# Minibinder edits against spermidine/spermine N1-acetyltransferase family member 2b

Target, from Percomorphaceae (possibly one domain of the protein): VMNFAIRLATKADFKDIWRLLRVSLMDSQTILQHHGFKQNPCFECFVAVVPDEHKSKEGFTTVGCALYFDMYDTWKGQSVYLDHFYVMPEFRGFGIGKALLSNVAKEGAWLQLNVVDWNTPSLDFFAARGAQDITVKEGWHVIHFDGQNLDRLANETRQN

Starting binder, 63 residues: MELAKSLLRRMNSKNPEERKKFVEEAVEEFDRWLDDIDDDDDDDNEILFAIVVVKYLIENYLQ

Predicted structure:
């Protein structure tokens, strides 16, 4: 049985959080945040820590993280947005991801995130825990204007 | 917060080819900066925000 602890990150954890984010971008899936930050987002992060006897092959004891920020929705009140969620591969299957998610869920009235459609392991993980895919069930689309299209839209003063 | 804003301003002034190289250099600079964080700029939220911004730059310009 793998012993682990979930706790809020402090400054001493920030190098490990950065490492975990970097590794997740290179290895497989990422929970990508939509480009719509509110002013002054307040980020928090839970880390998963294992004892030295269970440290990774590279010697790391901080083996997972869940980075989130508060949102406020006039419909549902306080919610949290999960920006990044990662557990090192050699530490999967021990309940660490479930524990990270459970701790984030305690921080708000509802929890939301975006998962890219090719990331089936993440989609399956969240679905197994009761997540509703609102693109499928409700038909919501994410619409962006960026680059030249945004510039063109912003400068559209005449139809000539 | 000032580090993240400075990185975004500098990156936005570059053409697309220059942006990739700039981001590669910025990531290395940020790694070194994190090795030396201490009491001076100690707003944890600002450091986490900078981490998120640099992660964003990697996702959009180095993938």

The site spans a helical stretch of the target (K11 to L25), loop residues including F37 and P41, and strand residues including F43, L67, D83 and H84. The binder meets it with its second and third helices.

Every structure and outcome here is computed, and no binding has been measured. Each design is built on and compared with the baseline, the best design so far.

## 1. D31E

With D31E, in helix 2, the modelled interface improves. Aspartate already forms a hydrogen bond to target W18 and a salt bridge with target R22. Glutamate keeps both and also rests against W18, probably thanks to its extra methylene. This design becomes the baseline.

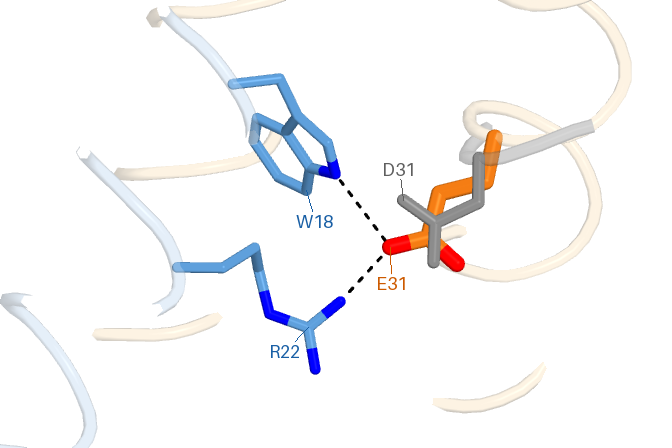
D31E beside target W18 and R22, with the old side chain gray, the new one orange and target residues blue. Here and below, any dashes link polar atoms that lie close in one sampled model; only those that persist from model to model count as bonds in the text.

## 2. L34V + D44N + Q63Y

L34V + D44N + Q63Y ranks worse. In helix 2, the shorter valine still touches target K15 but no longer reaches W18. At the start of helix 3, neutral asparagine gives up the salt bridge to target K11. The terminal tyrosine trades a hydrogen bond to the backbone of target L25 for packing against L25 and M26. Any of these could contribute.

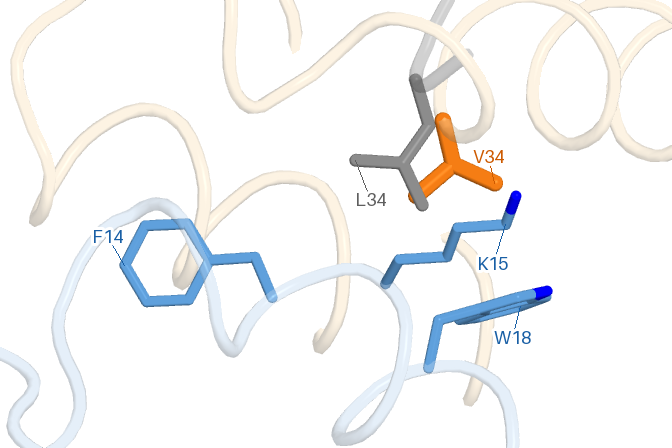
L34V with target F14, K15 and W18.

## 3. N45S

N45S, early in helix 3, leaves the ranking about level. Asparagine hydrogen-bonds to the backbone of target P41 and F43. Serine keeps only the F43 bond and lies against target C42, so the P41 bond looks dispensable. The baseline stays.

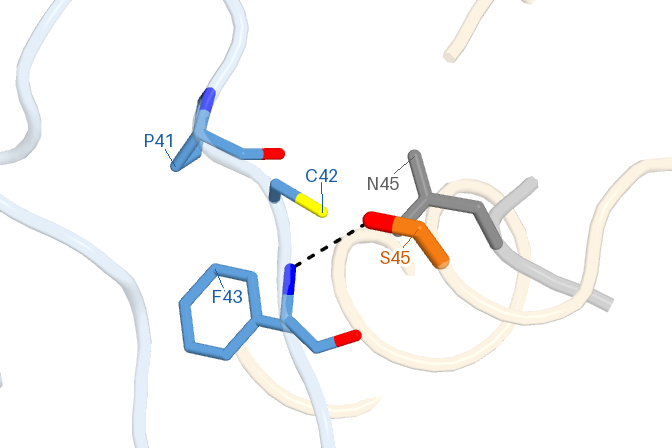
N45S with target P41, C42 and F43.

## 4. V54R

V54R comes out behind in the prediction. Both side chains pack against target W18 from helix 3, but arginine gains no salt bridge, and binder L34 loses touch with target K15. A long, charged residue may fit poorly where a compact hydrophobic one sits.

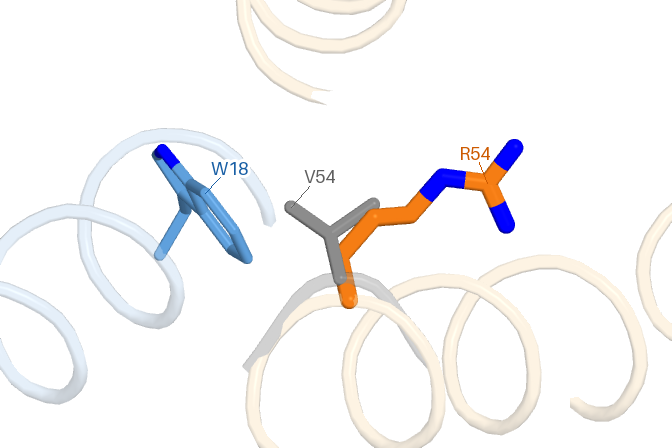
V54R with target W18.

## 5. D38E + V52A + K55I

D38E + V52A + K55I ranks better and becomes the baseline. In helix 3, isoleucine 55 sacrifices lysine's salt bridge with target D83, keeps its contacts with L21, L25 and H84, and adds W18 and R22. Alanine 52 still touches target F37 and F43 but releases L67, which binder L48 now reaches, along with target C45. Position 38 only grazes target K11 either way.

Broader nonpolar packing plausibly outweighs the lost charge pair, though no edit is isolated.

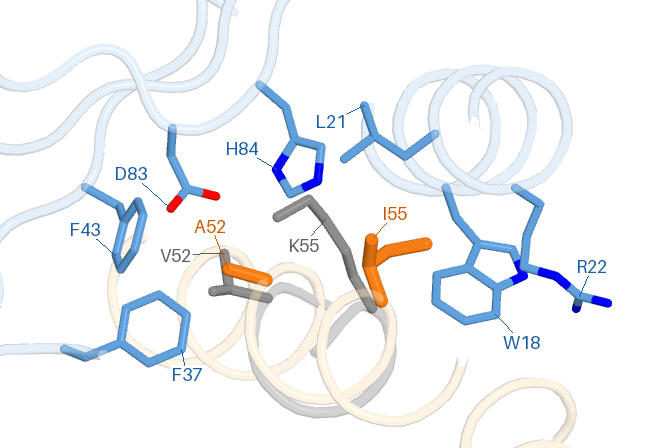
K55I and V52A with target W18, L21, R22, F37, F43, D83 and H84.

## 6. D40E + E59Q

The prediction is essentially unchanged by D40E + E59Q. Loop residue 40 gains a backbone hydrogen bond to target K11 as binder D39 loses one. Late in helix 3, glutamine 59 stays against target L25 and bonds to the backbone of L32. These exchanges may simply cancel, and neither edit is kept.

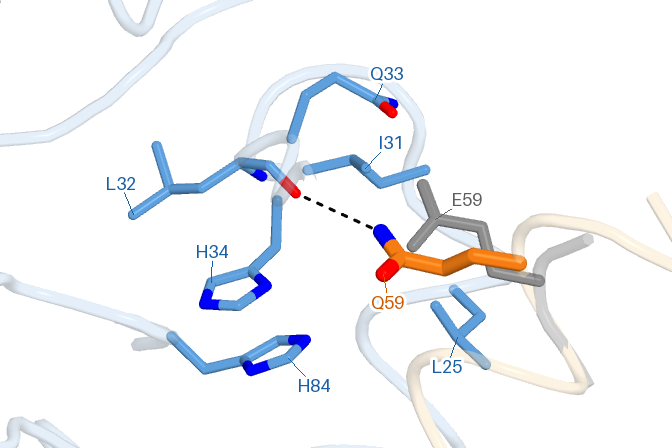
E59Q with target L25, L32, Q33 and H34.

## 7. K5M + R10E

K5M + R10E, both in helix 1, ranks about the same and is not carried forward. Methionine cannot make lysine's hydrogen bond to target N40, and position 10 has no lasting target contact with either charge. The N40 bond appears to matter little.

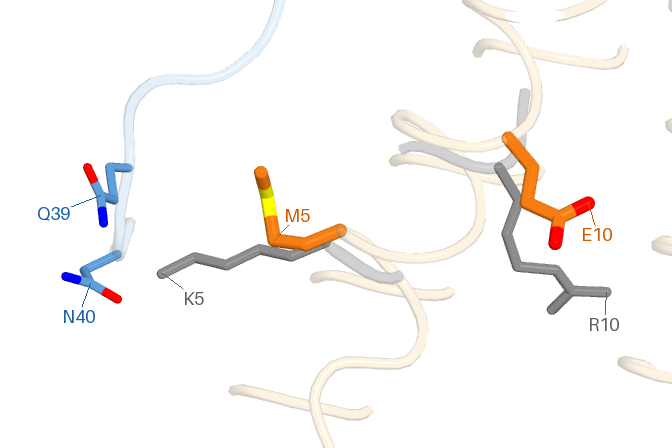
K5M and R10E with target Q39 and N40.

## 8. E38R + A52I + I55M

With E38R + A52I + I55M, the modelled interface deteriorates. Isoleucine 52 reaches target L67, while binder L48 loses both L67 and C45. Methionine 55 drops the contact with target H84, and arginine 38 remains at the fringe of target K11.

As with the earlier valine, a branched residue at 52 may compete with binder L48 for space, but the other edits could also be responsible.

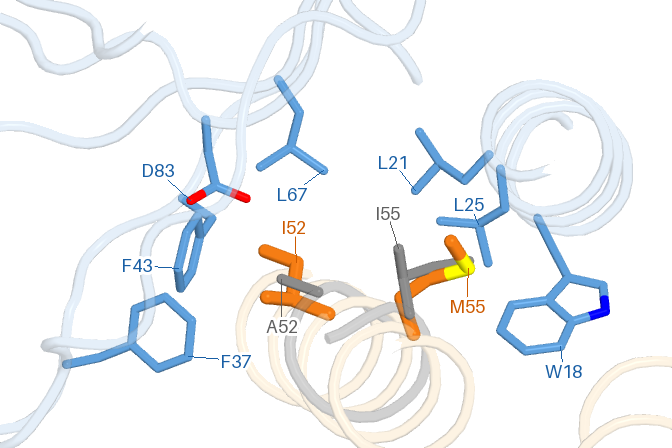
I55M and A52I with target W18, L21, L25, F37, F43 and L67.

## 9. E2S + D43S

E2S + D43S comes out ahead in the prediction and is the new baseline. Position 2, at the N-terminus, has no stable target contact before or after, and loop position 43 only brushes target K11. Binder D44 even loses its salt bridge to K11. The edits remove negative charge from an acidic binder, but the contacts do not explain the gain.

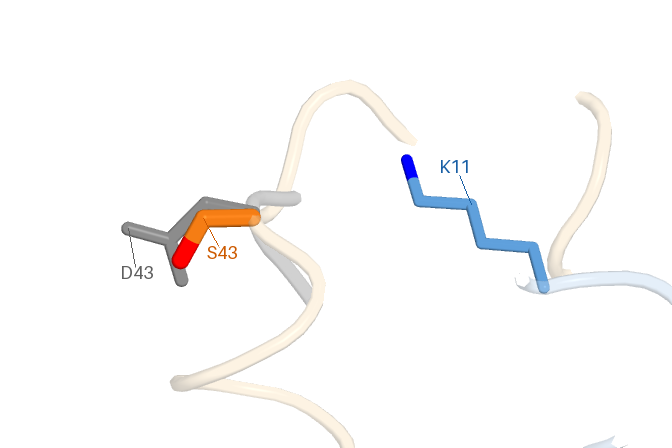
D43S with target K11.

## 10. N45S + F49E + Q63N

N45S + F49E + Q63N makes no clear difference to the ranking. Serine 45 again keeps the bond to the backbone of target F43 and loses the one to P41. Glutamate 49 stays against target P41 and F43 but leaves F37, as does binder Y56. Asparagine 63 loses a marginal contact with target L25.

New packing by binder I37 on target F14, and binder E38 on target K11 and A12, may compensate. The baseline is retained.

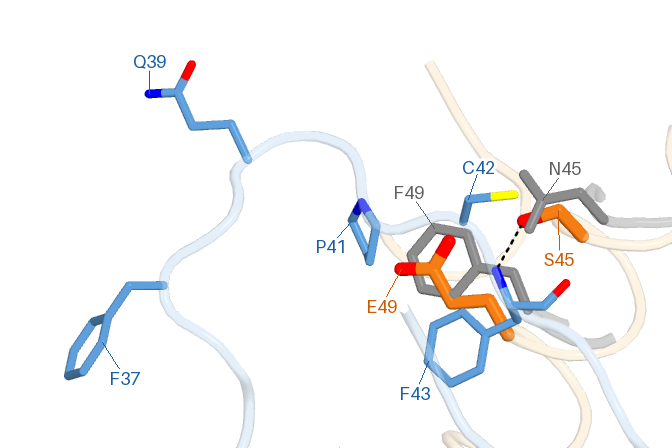
N45S and F49E with target F37, P41, C42 and F43.

## 11. S6Q + N45S

S6Q + N45S is roughly level with the baseline, which stands. Neither residue at position 6, in helix 1, holds a target contact. Serine 45 once more bonds to the backbone of target F43, supporting the idea that a smaller polar side chain suffices here.

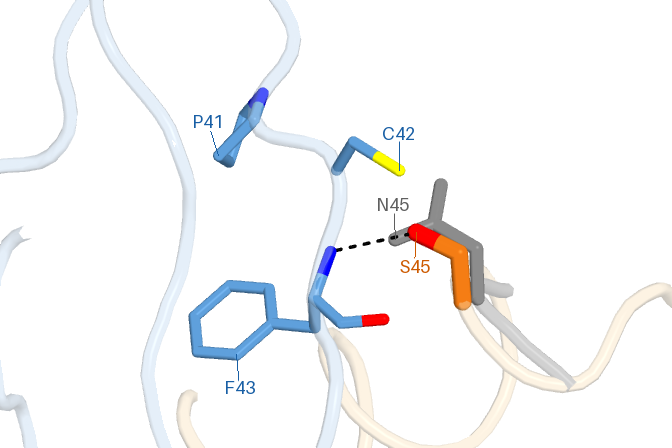
N45S with target P41, C42 and F43.

## 12. K5L + E31M + E59R

K5L + E31M + E59R ranks worse. Methionine 31 hardly touches target W18, and both the hydrogen bond to it and the salt bridge to R22 disappear. Arginine 59 packs against target L25, L32 and Q33 but loses glutamate's hydrogen bond to Q33. Leucine 5 loses the bond to target N40.

Since that last loss was tolerated in design 7, position 31 is a likelier cause, although 59 cannot be excluded.

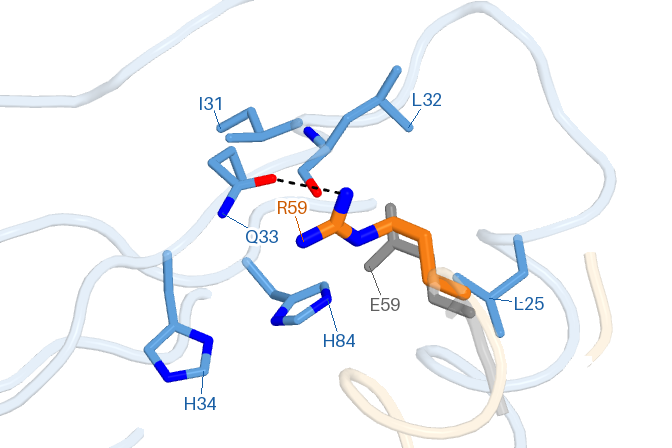
E59R with target L25, L32, Q33 and H34.

## 13. L34D + N45G + I51L

L34D + N45G + I51L falls far behind in the prediction, and the binder cannot be placed reliably. In the baseline, L34 packs against target K15 and W18, N45 bonds to the target backbone, and I51, in helix 3, touches target I17. Aspartate puts charge at a packing position, glycine removes a polar side chain and can loosen a helix, and leucine changes the branching. Their separate effects are unknown.

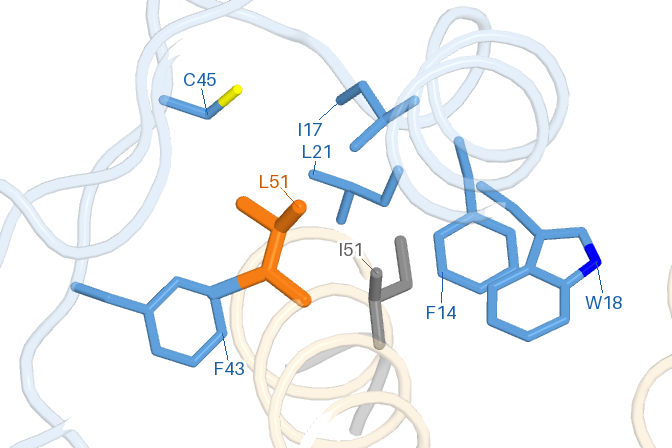
I51L with target F14, I17, W18 and L21.

## 14. K5V + L48H

Under K5V + L48H, the modelled interface deteriorates sharply and the binder shifts. Leucine 48, in helix 3, nestles among target F14, F43, E44, C45 and L67. Histidine retains only F14 and F43 from that set and bonds to the backbone of target P41. New polar contacts to target K11 do not rescue the design.

Valine 5 loses the previously expendable bond to target N40, so the polar ring at 48 is the likelier problem.

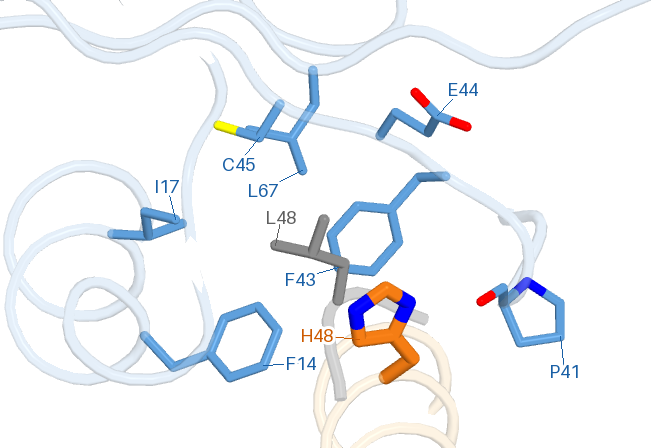
L48H with target F14, P41, F43, E44, C45 and L67.

## 15. I37Y + L48D

I37Y + L48D ranks far worse, with no trustworthy binding position. Tyrosine adds bulk in helix 2, where isoleucine only skims target K11. Aspartate replaces the leucine in a largely hydrophobic pocket bordered by target E44. Burying a carboxylate there would be costly, though the tyrosine may contribute too.

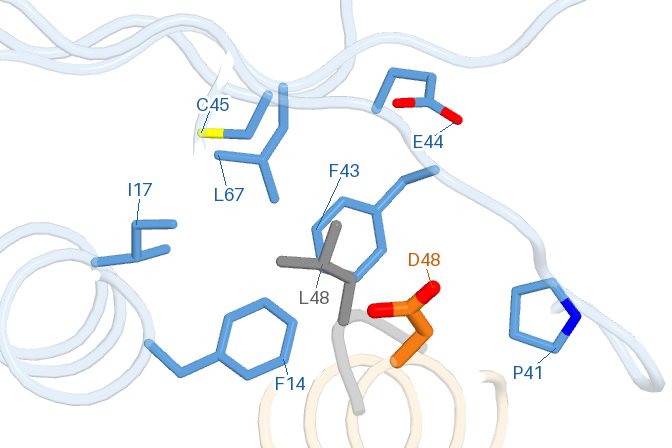
L48D with target F14, F43, E44, C45 and L67.

## 16. L48K + A52M

L48K + A52M comes out behind in the prediction. Lysine 48 keeps packing against target F14 and F43, bonds to the F43 backbone and forms a salt bridge with E44, but loses C45 and L67. Methionine 52 leaves target F37, stays on F43 and reaches K38 and F69.

Lysine's hydrocarbon stem and charge partner may explain why this loss is smaller than with histidine or aspartate, although the accompanying edits differ.

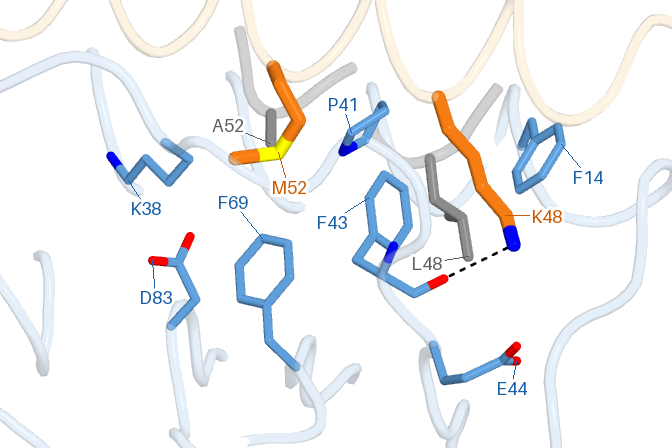
L48K and A52M with target F14, K38, F43, E44 and F69.

## 17. I47F + F49L

With I47F + F49L, both in helix 3, the modelled interface deteriorates. Phenylalanine 47 touches the same target residues as isoleucine, K11 and F14. Leucine 49 keeps target F37 and F43 but loses P41. Elsewhere, binder I55 loses target R22 and binder Y56 loses target F37.

Because a design with glutamate at 49 held level, extra bulk at 47 may be the cause, but neither edit is tested alone.

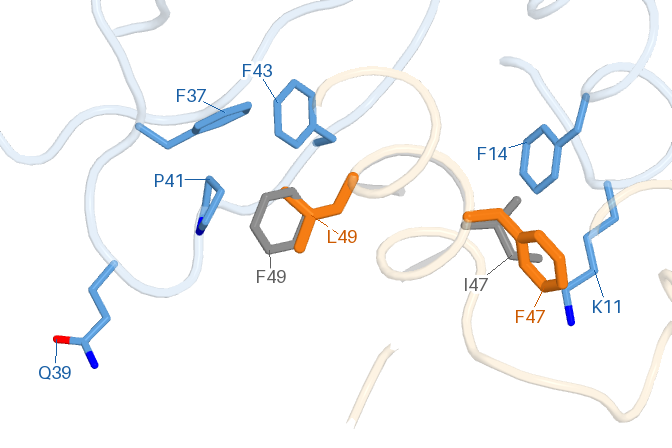
F49L and I47F with target K11, F14, F37, P41 and F43.

## The final design

Design 9 is the best overall, carrying E2S + D31E + D38E + D43S + V52A + K55I. It ranks far better than the start, and its interface is predicted with confidence.

Final sequence: MSLAKSLLRRMNSKNPEERKKFVEEAVEEFERWLDDIEDDDDSDNEILFAIAVVIYLIENYLQ

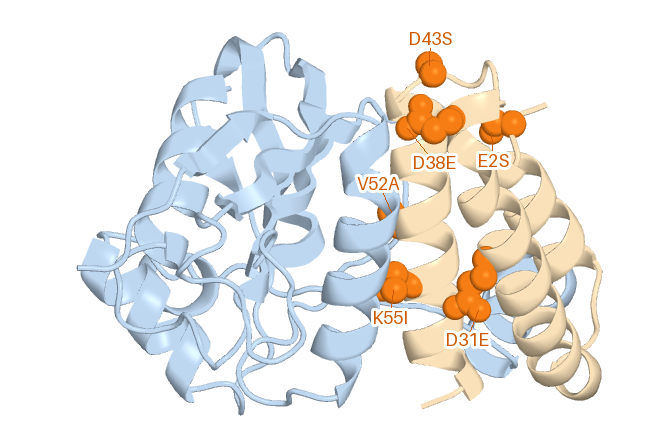
The final complex, with the target pale blue, the binder pale orange and side chains that differ from the start as orange spheres.

## What this target wants

The predictions favor a hydrophobic face on binder helix 3. Leucine at 48 fills the pocket formed by target F14, F43, C45 and L67, and every design with a polar or charged replacement ranks worse. Small alanine at 52 and isoleucine at 55, spanning target W18 to L25 and H84, are favored in combination. Compact aliphatic residues appear to suit 47 and 54.

On helix 2, the predictions favor glutamate at 31, engaging target W18 and R22, and probably leucine at 34, covering target K15 and W18. Position 45 accepts asparagine or serine for bonding to the target backbone, while the helix 1 positions tried seem permissive.

The changes to avoid, on this computed evidence, are arginine at 54, added bulk at 47 or 52, loss of the carboxylate at 31, and polar or charged residues at 48, even when they gain a salt bridge. Only the first is tested in isolation.